Interviewer: A lysine in one of the target's loops sits between acidic residues from both antibody chains. The target is a Pcc1-like subunit of the KEOPS complex from Candidatus Verstraetearchaeota: MIIMEFPIKSKLIINIDDPILADNIYRILIPEVKTTKSSKISIVKNNDNNVILYIEAKTIPGLRAILNSYLRWINSCLDVFSLKEKCLQNK

The starting Fv, numbered sequentially along each chain, is: VH: QVQLQQWGAGLLKPSETLSLTCAVYGGSGIYTIDSWIRQPPGKGLEWIGEIFNGRLIEYNPSLKSRVTISVDTSKNQFSLKLSSVTAADTAVYYCARTDSDDDGRRDTNWGQGTLVTVSS VL: DVVMTQSPLSLPVTPGEPASISCRSSQSLLDNAGNNKLDWYLQKPGQSPQLLIYLASNRASGVPDRFSGSGSGTDFTLKISRVEAEDVGVYYCMQDLFYPSTFGQGTKVEIK

Folding the sequences together gives this model.
Amino acid sequence: MIIMEFPIKSKLIINIDDPILADNIYRILIPEVKTTKSSKISIVKNNDNNVILYIEAKTIPGLRAILNSYLRWINSCLDVFSLKEKCLQNK
Amino acid sequence: QVQLQQWGAGLLKPSETLSLTCAVYGGSGIYTIDSWIRQPPGKGLEWIGEIFNGRLIEYNPSLKSRVTISVDTSKNQFSLKLSSVTAADTAVYYCARTDSDDDGRRDTNWGQGTLVTVSS
Amino acid sequence: DVVMTQSPLSLPVTPGEPASISCRSSQSLLDNAGNNKLDWYLQKPGQSPQLLIYLASNRASGVPDRFSGSGSGTDFTLKISRVEAEDVGVYYCMQDLFYPSTFGQGTKVEIK
Repeated sequence: MIIMEFPIKSKLIINIDDPILADNIYRILIPEVKTTKSSKISIVKNNDNNVILYIEAKTIPGLRAILNSYLRWINSCLDVFSLKEKCLQNK
Repeated sequence: QVQLQQWGAGLLKPSETLSLTCAVYGGSGIYTIDSWIRQPPGKGLEWIGEIFNGRLIEYNPSLKSRVTISVDTSKNQFSLKLSSVTAADTAVYYCARTDSDDDGRRDTNWGQGTLVTVSS
Repeated sequence: DVVMTQSPLSLPVTPGEPASISCRSSQSLLDNAGNNKLDWYLQKPGQSPQLLIYLASNRASGVPDRFSGSGSGTDFTLKISRVEAEDVGVYYCMQDLFYPSTFGQGTKVEIK
């Protein structure tokens, strides 16, 4: 049995006022969480529409890369939603 | 220009302890991984364990009960001990160093290998 | 443990021709930062392994540009655009995402 030691721990709180959008983002992200040699991620959503990422990493550059990857992914989800809204407005 | 030199006894009797040492010359990465890997004659490669940044040590679960990896940072050396050897532990043992920087560039260099034979 | 499966296990080649080696993992090798933790090594006859490709597609220092890696997730490929005599040996893929790190069985490349 291997027990991982991660010296760097962080918590990212993303408040999304739209509860449907918050739930959609949460459901898209949850299947990707995993523990690897270099990091551990867990994701929760609370009653205030906060999507909370707990990120543990071996190095600060590793943490930065993970944060950037997840923020890019979340931004892509938001762009898809925004495009769908624009199409409905122009019907 | 990273070079690794390894040494240790190459002939053991069953139940003895394998002991190897590896010295690293010229390493310059911000983050380092020092590893031990073995290769039985004519067979593939098996990862034994590693040290991240001279501090965080992990072992292959298949060997964990018998293996110890240690580091001497003052000499830039790391070592492998494998207790209670049998003929199944006969292999070429390699040390390896991976150096990485903030730009994501990586370089991995291996020692010359040490054939360890456990007599039957 | 993550199982790494290489194909073919033996690859006779003619110098000057292309070669391709497949590596498949039993689990996705995509890490939490979006990198594929898959390396390729060459072990020339009588030598220690040497790193060719890291993170699936990056050539290690000093590796000729005839070597290229591709793939993502569970399926990866090493390509040699024009095989040279010095390229003979056993090629291994290795996953470096989960403990323990694991290697493929090896692909022996030989000149016909």

How does it hold that lysine?

Designer: Target K37 forms salt bridges with VH E50 and VL D96, and hydrogen bonds with VL S101 and the VL L97 backbone. All structures and outcomes here come from a prediction model, and real binding may differ.

Interviewer: VH F52 packs against target K58 and T59. Does VH F52S/VL D96G, which also replaces that aspartate, gain or lose affinity?

Designer: It loses a great deal of predicted affinity, and the model cannot place it reliably. Removing both an aromatic contact and a salt bridge probably costs too much, though their shares are unknown.

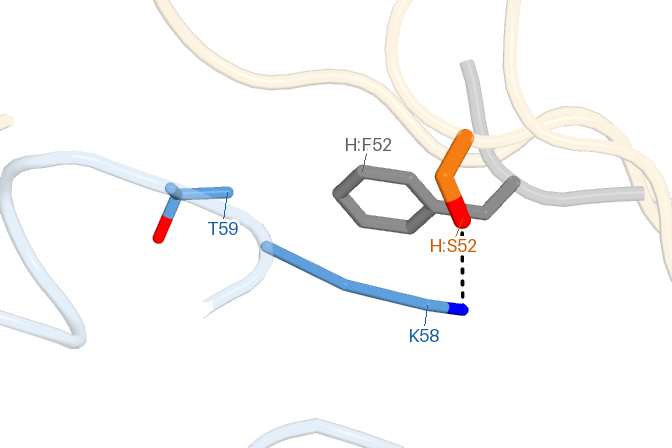
VH F52S beside target K58 and T59, with the old side chain gray, the new one orange and target residues blue. In every panel, a dashed line is a polar contact in that particular model; the text goes by what most predictions agree on, which may be fewer bonds.

Interviewer: VL L97, in CDR-L3, lies against target T36 as well as bonding to K37. Is VL L97Y predicted to bind more strongly?

Designer: Yes, and it becomes the parent, the design that subsequent variants build on. Tyrosine keeps both contacts while the pose shifts. VH L56 and I57 reach target F6 and I2, and CDR-L1 gives up hydrogen bonds to target K34 and S39. The benefit may come from this repositioning.

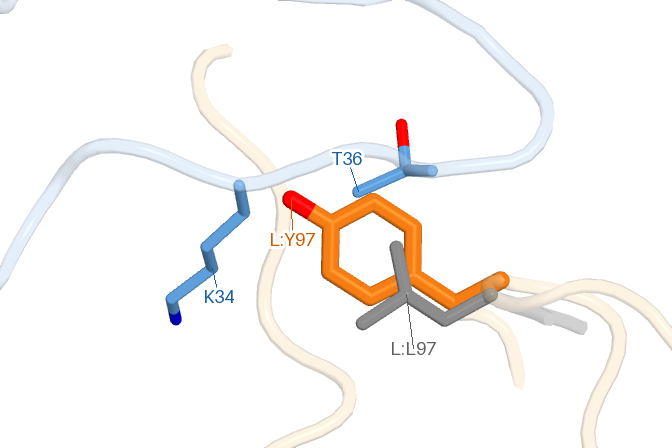
VL L97Y with target K34 and T36.

Interviewer: In this parent, VH F52 rests on target K58. What does VH F52W do to affinity?

Designer: It lowers it in the prediction. Tryptophan additionally touches target K37 and S38, but the pose moves, and the VH contacts just made with target F6 and I2 disappear. The larger ring may disturb the fit of CDR-H2.

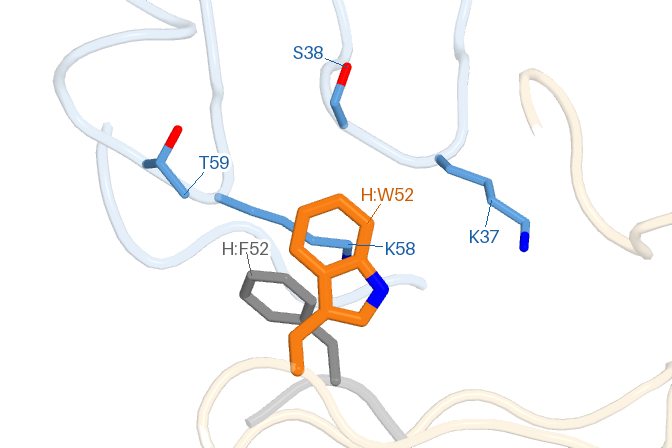
VH F52W with target K37, S38, K58 and T59.

Interviewer: VL N32 meets the target helix at A65, I66 and S69, while VL Y99 packs on target K37 and hydrogen bonds to K58. Should VL N32Y/Y99N be avoided?

Designer: No, it boosts predicted binding and becomes the parent. VL Y32 nestles among target K34, I41, A65, I66, Y70 and W73, with hydrogen bonds to Y70 and the E32 backbone. VL N99 only grazes target K37, and VH I57 gains a backbone bond to target I3. A ring suits that largely hydrophobic patch, but either substitution could contribute.

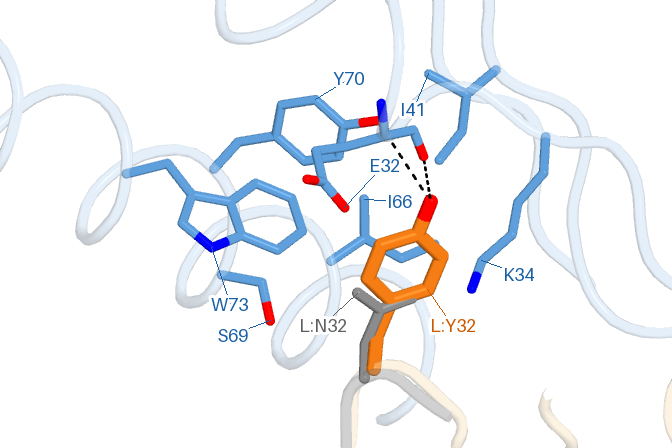
VL N32Y with target E32, K34, I41, I66, S69, Y70 and W73.

Interviewer: VL Y32G takes the ring out of that patch. Is that a gain or a loss against the parent?

Designer: A large predicted loss. Only the backbone hydrogen bond to target S69 survives. Glycine presumably leaves the patch unfilled and may also loosen CDR-L1.

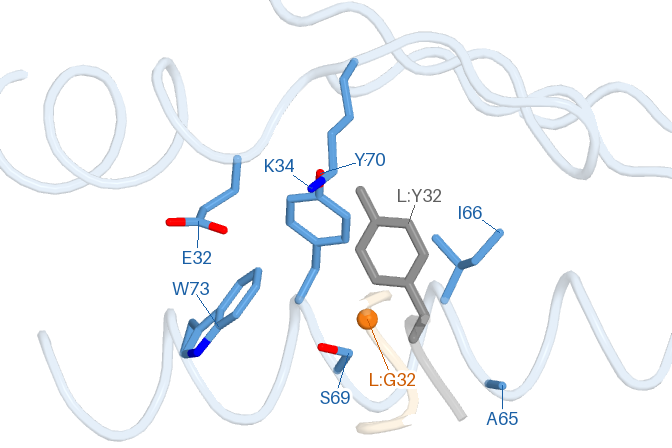
VL Y32G with target E32, K34, A65, I66, S69, Y70 and W73.

Interviewer: VH E58, in CDR-H2, packs against target K37. Is VH E58Q expected to bind more strongly?

Designer: Yes, it appears to, and it is the new parent. Glutamine keeps the packing and adds a hydrogen bond to the target K37 backbone, although VH W47 loses touch with that lysine. An amide can donate to a backbone carbonyl, which a charged glutamate cannot. With acidic partners already near the lysine, another charge may add little.

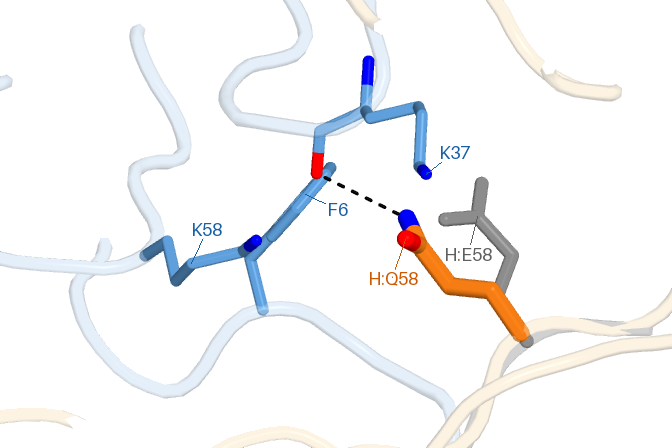
VH E58Q with target F6, K37 and K58.

Interviewer: By now VL Y97 hydrogen bonds to target K34, packs on K34 and T36, and retains its backbone bond to K37. How does VL Y97T affect affinity?

Designer: Predicted affinity falls. Threonine keeps the target T36 and K37 contacts but no longer reaches K34. VL L30 and F98 pick up that lysine, apparently without making up for the tyrosine.

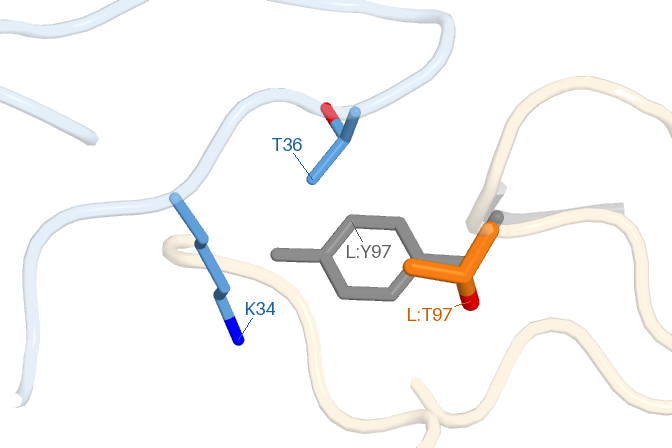
VL Y97T with target K34 and T36.

Interviewer: VL Y32 still spans the patch from target E32 and I41 to Y70 and W73. Is VL Y32H one to avoid?

Designer: Not necessarily; it is predicted to be neutral, so the parent stays. Histidine packs on target A65, I66, S69 and Y70 and hydrogen bonds to S69. Given the glycine result, covering this part of the helix seems to matter more than tyrosine's full reach.

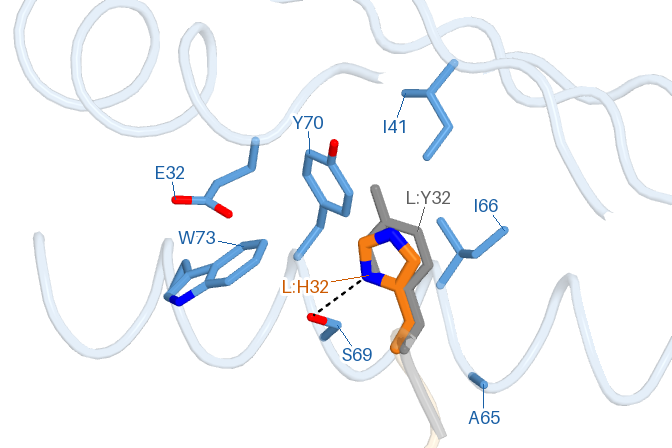
VL Y32H with target E32, I41, A65, I66, S69, Y70 and W73.

Interviewer: Back at VL Y97, which lies over target K34 and T36, does VL Y97P gain or lose affinity?

Designer: It loses affinity in the model. The backbone bond to target K37 persists, but proline contacts neither K34 nor T36. As with threonine, that bond alone seems insufficient without a long side chain over the target loop.

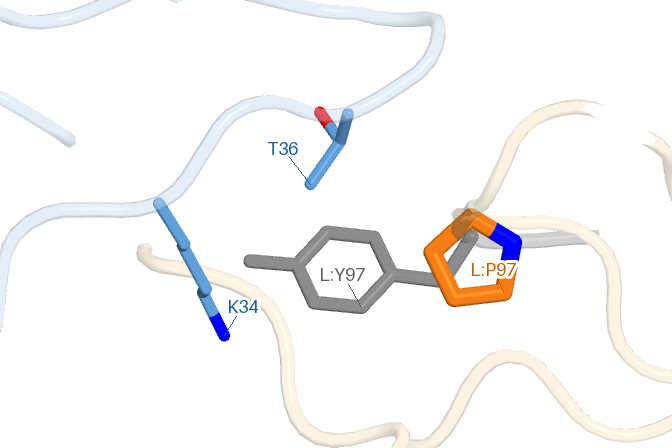
VL Y97P with target K34 and T36.

Interviewer: VL F98 packs on target T36, and VL N99 hardly meets K37. Is VL F98L/N99W predicted to bind more strongly?

Designer: No, it appears far weaker. Leucine still touches target T36, and tryptophan reaches I2, M4 and K37. However, VH R55, L56 and I57 lose contacts with target I2 and I3. The tryptophan may crowd CDR-H2 away from the target's N-terminus, though I cannot exclude a cost from the leucine.

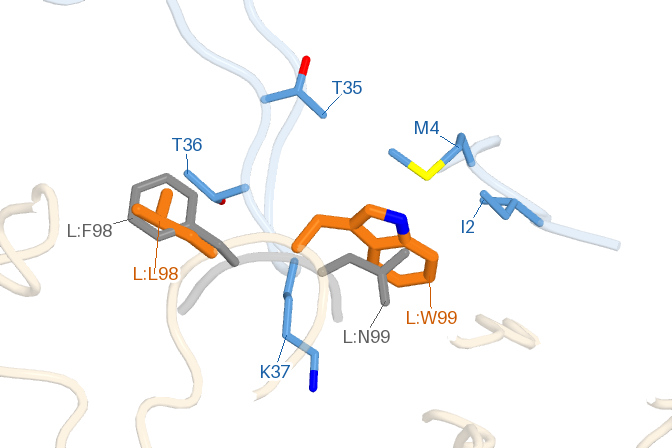
VL F98L/N99W with target I2, M4, T35, T36 and K37.

Interviewer: VH F52 sits on target K58 and T59, and VL A33 brushes A65. What does VH F52Q/VL A33L do to affinity?

Designer: It sharply lowers the predicted affinity. Leucine packs on target A65, but glutamine scarcely reaches K58. VH Y31 leaves target T59, and CDR-H2 rearranges along the N-terminus. Losing the phenyl ring is a plausible cause, although the bulkier leucine could also contribute.

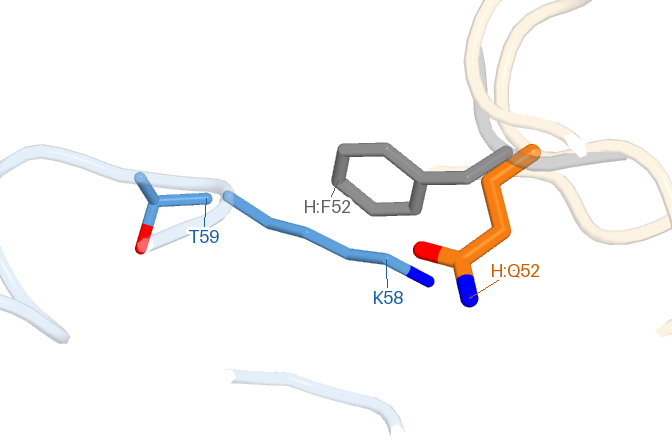
VH F52Q with target K58 and T59.

Interviewer: Should VL F98Y be avoided, given the phenylalanine's contact with target T36?

Designer: Not necessarily; modelled binding is about the same, and the parent is retained. Tyrosine packs on the same threonine, and its hydroxyl apparently finds no target partner.

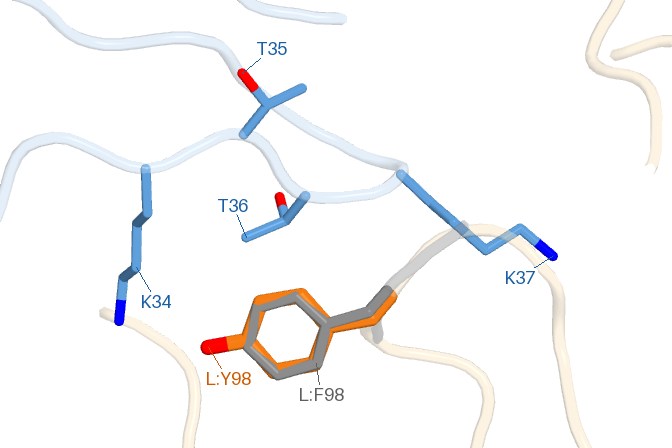
VL F98Y with target K34, T35, T36 and K37.

Interviewer: VH R55 hydrogen bonds to the target M1 backbone, packs on I3 and pairs with the I3 backbone. Does VH R55K gain or lose affinity?

Designer: Neither, according to the prediction, so it is not carried forward. Lysine keeps only the backbone pairing with target I3, which suggests that arginine's additional contacts are dispensable.

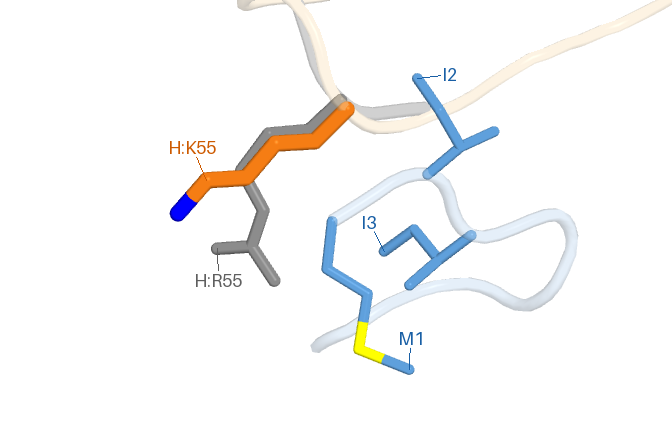
VH R55K with target M1, I2 and I3.

Interviewer: VH R55Y/VL S101Y changes that same contact with target M1 and I3, along with the serine bonded to target K37. Is it expected to bind more strongly?

Designer: No, it appears much weaker, and no dependable pose emerges. A tyrosine replacing the small serine might crowd the lysine's site, but with both substitutions present and no trustworthy contacts, that is conjecture.

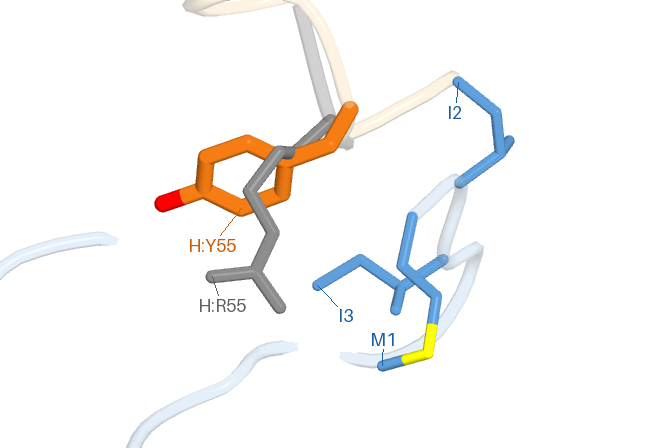
VH R55Y, laid onto the parent's pose, with target M1, I2 and I3.

Interviewer: VH T32, in CDR-H1, has no consistent contact with the target. What does VH T32S do to affinity?

Designer: Nothing meaningful; predicted affinity holds steady and the parent stands. Serine makes no lasting contact either, so the missing methyl group probably matters little.

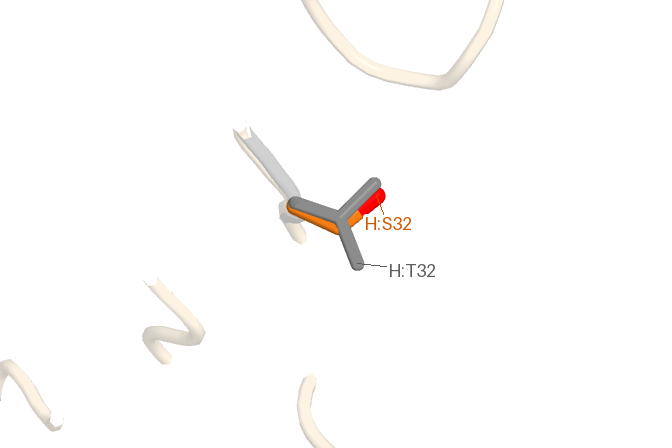
VH T32S, with no target residue close enough to be drawn.

Interviewer: Which design comes out best overall?

Designer: The one carrying VH E58Q and VL N32Y/L97Y/Y99N. It is predicted to bind far better than the starting Fv, with a confidently modelled interface: VH: QVQLQQWGAGLLKPSETLSLTCAVYGGSGIYTIDSWIRQPPGKGLEWIGEIFNGRLIQYNPSLKSRVTISVDTSKNQFSLKLSSVTAADTAVYYCARTDSDDDGRRDTNWGQGTLVTVSS VL: DVVMTQSPLSLPVTPGEPASISCRSSQSLLDYAGNNKLDWYLQKPGQSPQLLIYLASNRASGVPDRFSGSGSGTDFTLKISRVEAEDVGVYYCMQDYFNPSTFGQGTKVEIK

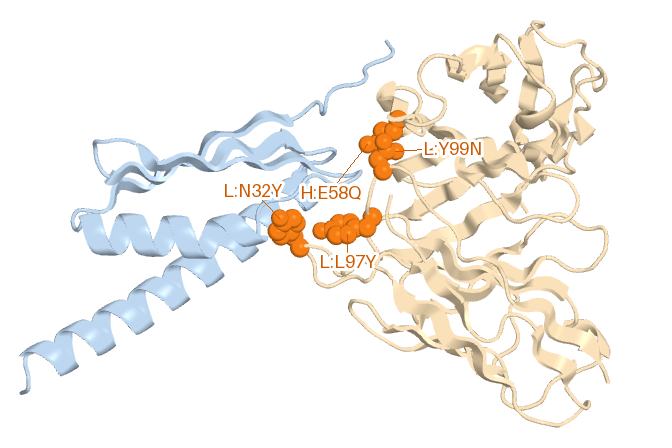
The final complex, with the target pale blue, the binder pale orange and side chains that differ from the start as orange spheres.

Interviewer: So what does this target want from a binder?

Designer: The predictions favor surrounding target K37, with acids at VH 50 and VL 96, serine at VL 101, and glutamine at VH 58 to bond with its backbone. They favor a ring at VL 32, tyrosine or histidine, against the helix around target I66 and Y70. Tyrosine at VL 97 covers target K34 and T36, with phenylalanine or tyrosine beside it at VL 98. Phenylalanine suits VH 52, over target K58 and T59. The backbones of VH 55 and 57 pair with target I3, with arginine or lysine acceptable at VH 55.

They disfavor glycine at VL 32, threonine or proline at VL 97, and tryptophan at VH 52. Polar replacements at VH 52, losing the VL 96 acid, leucine at VL 33 or 98, and bulky rings at VH 55, VL 99 or VL 101 also warrant caution, though that evidence comes only from paired substitutions.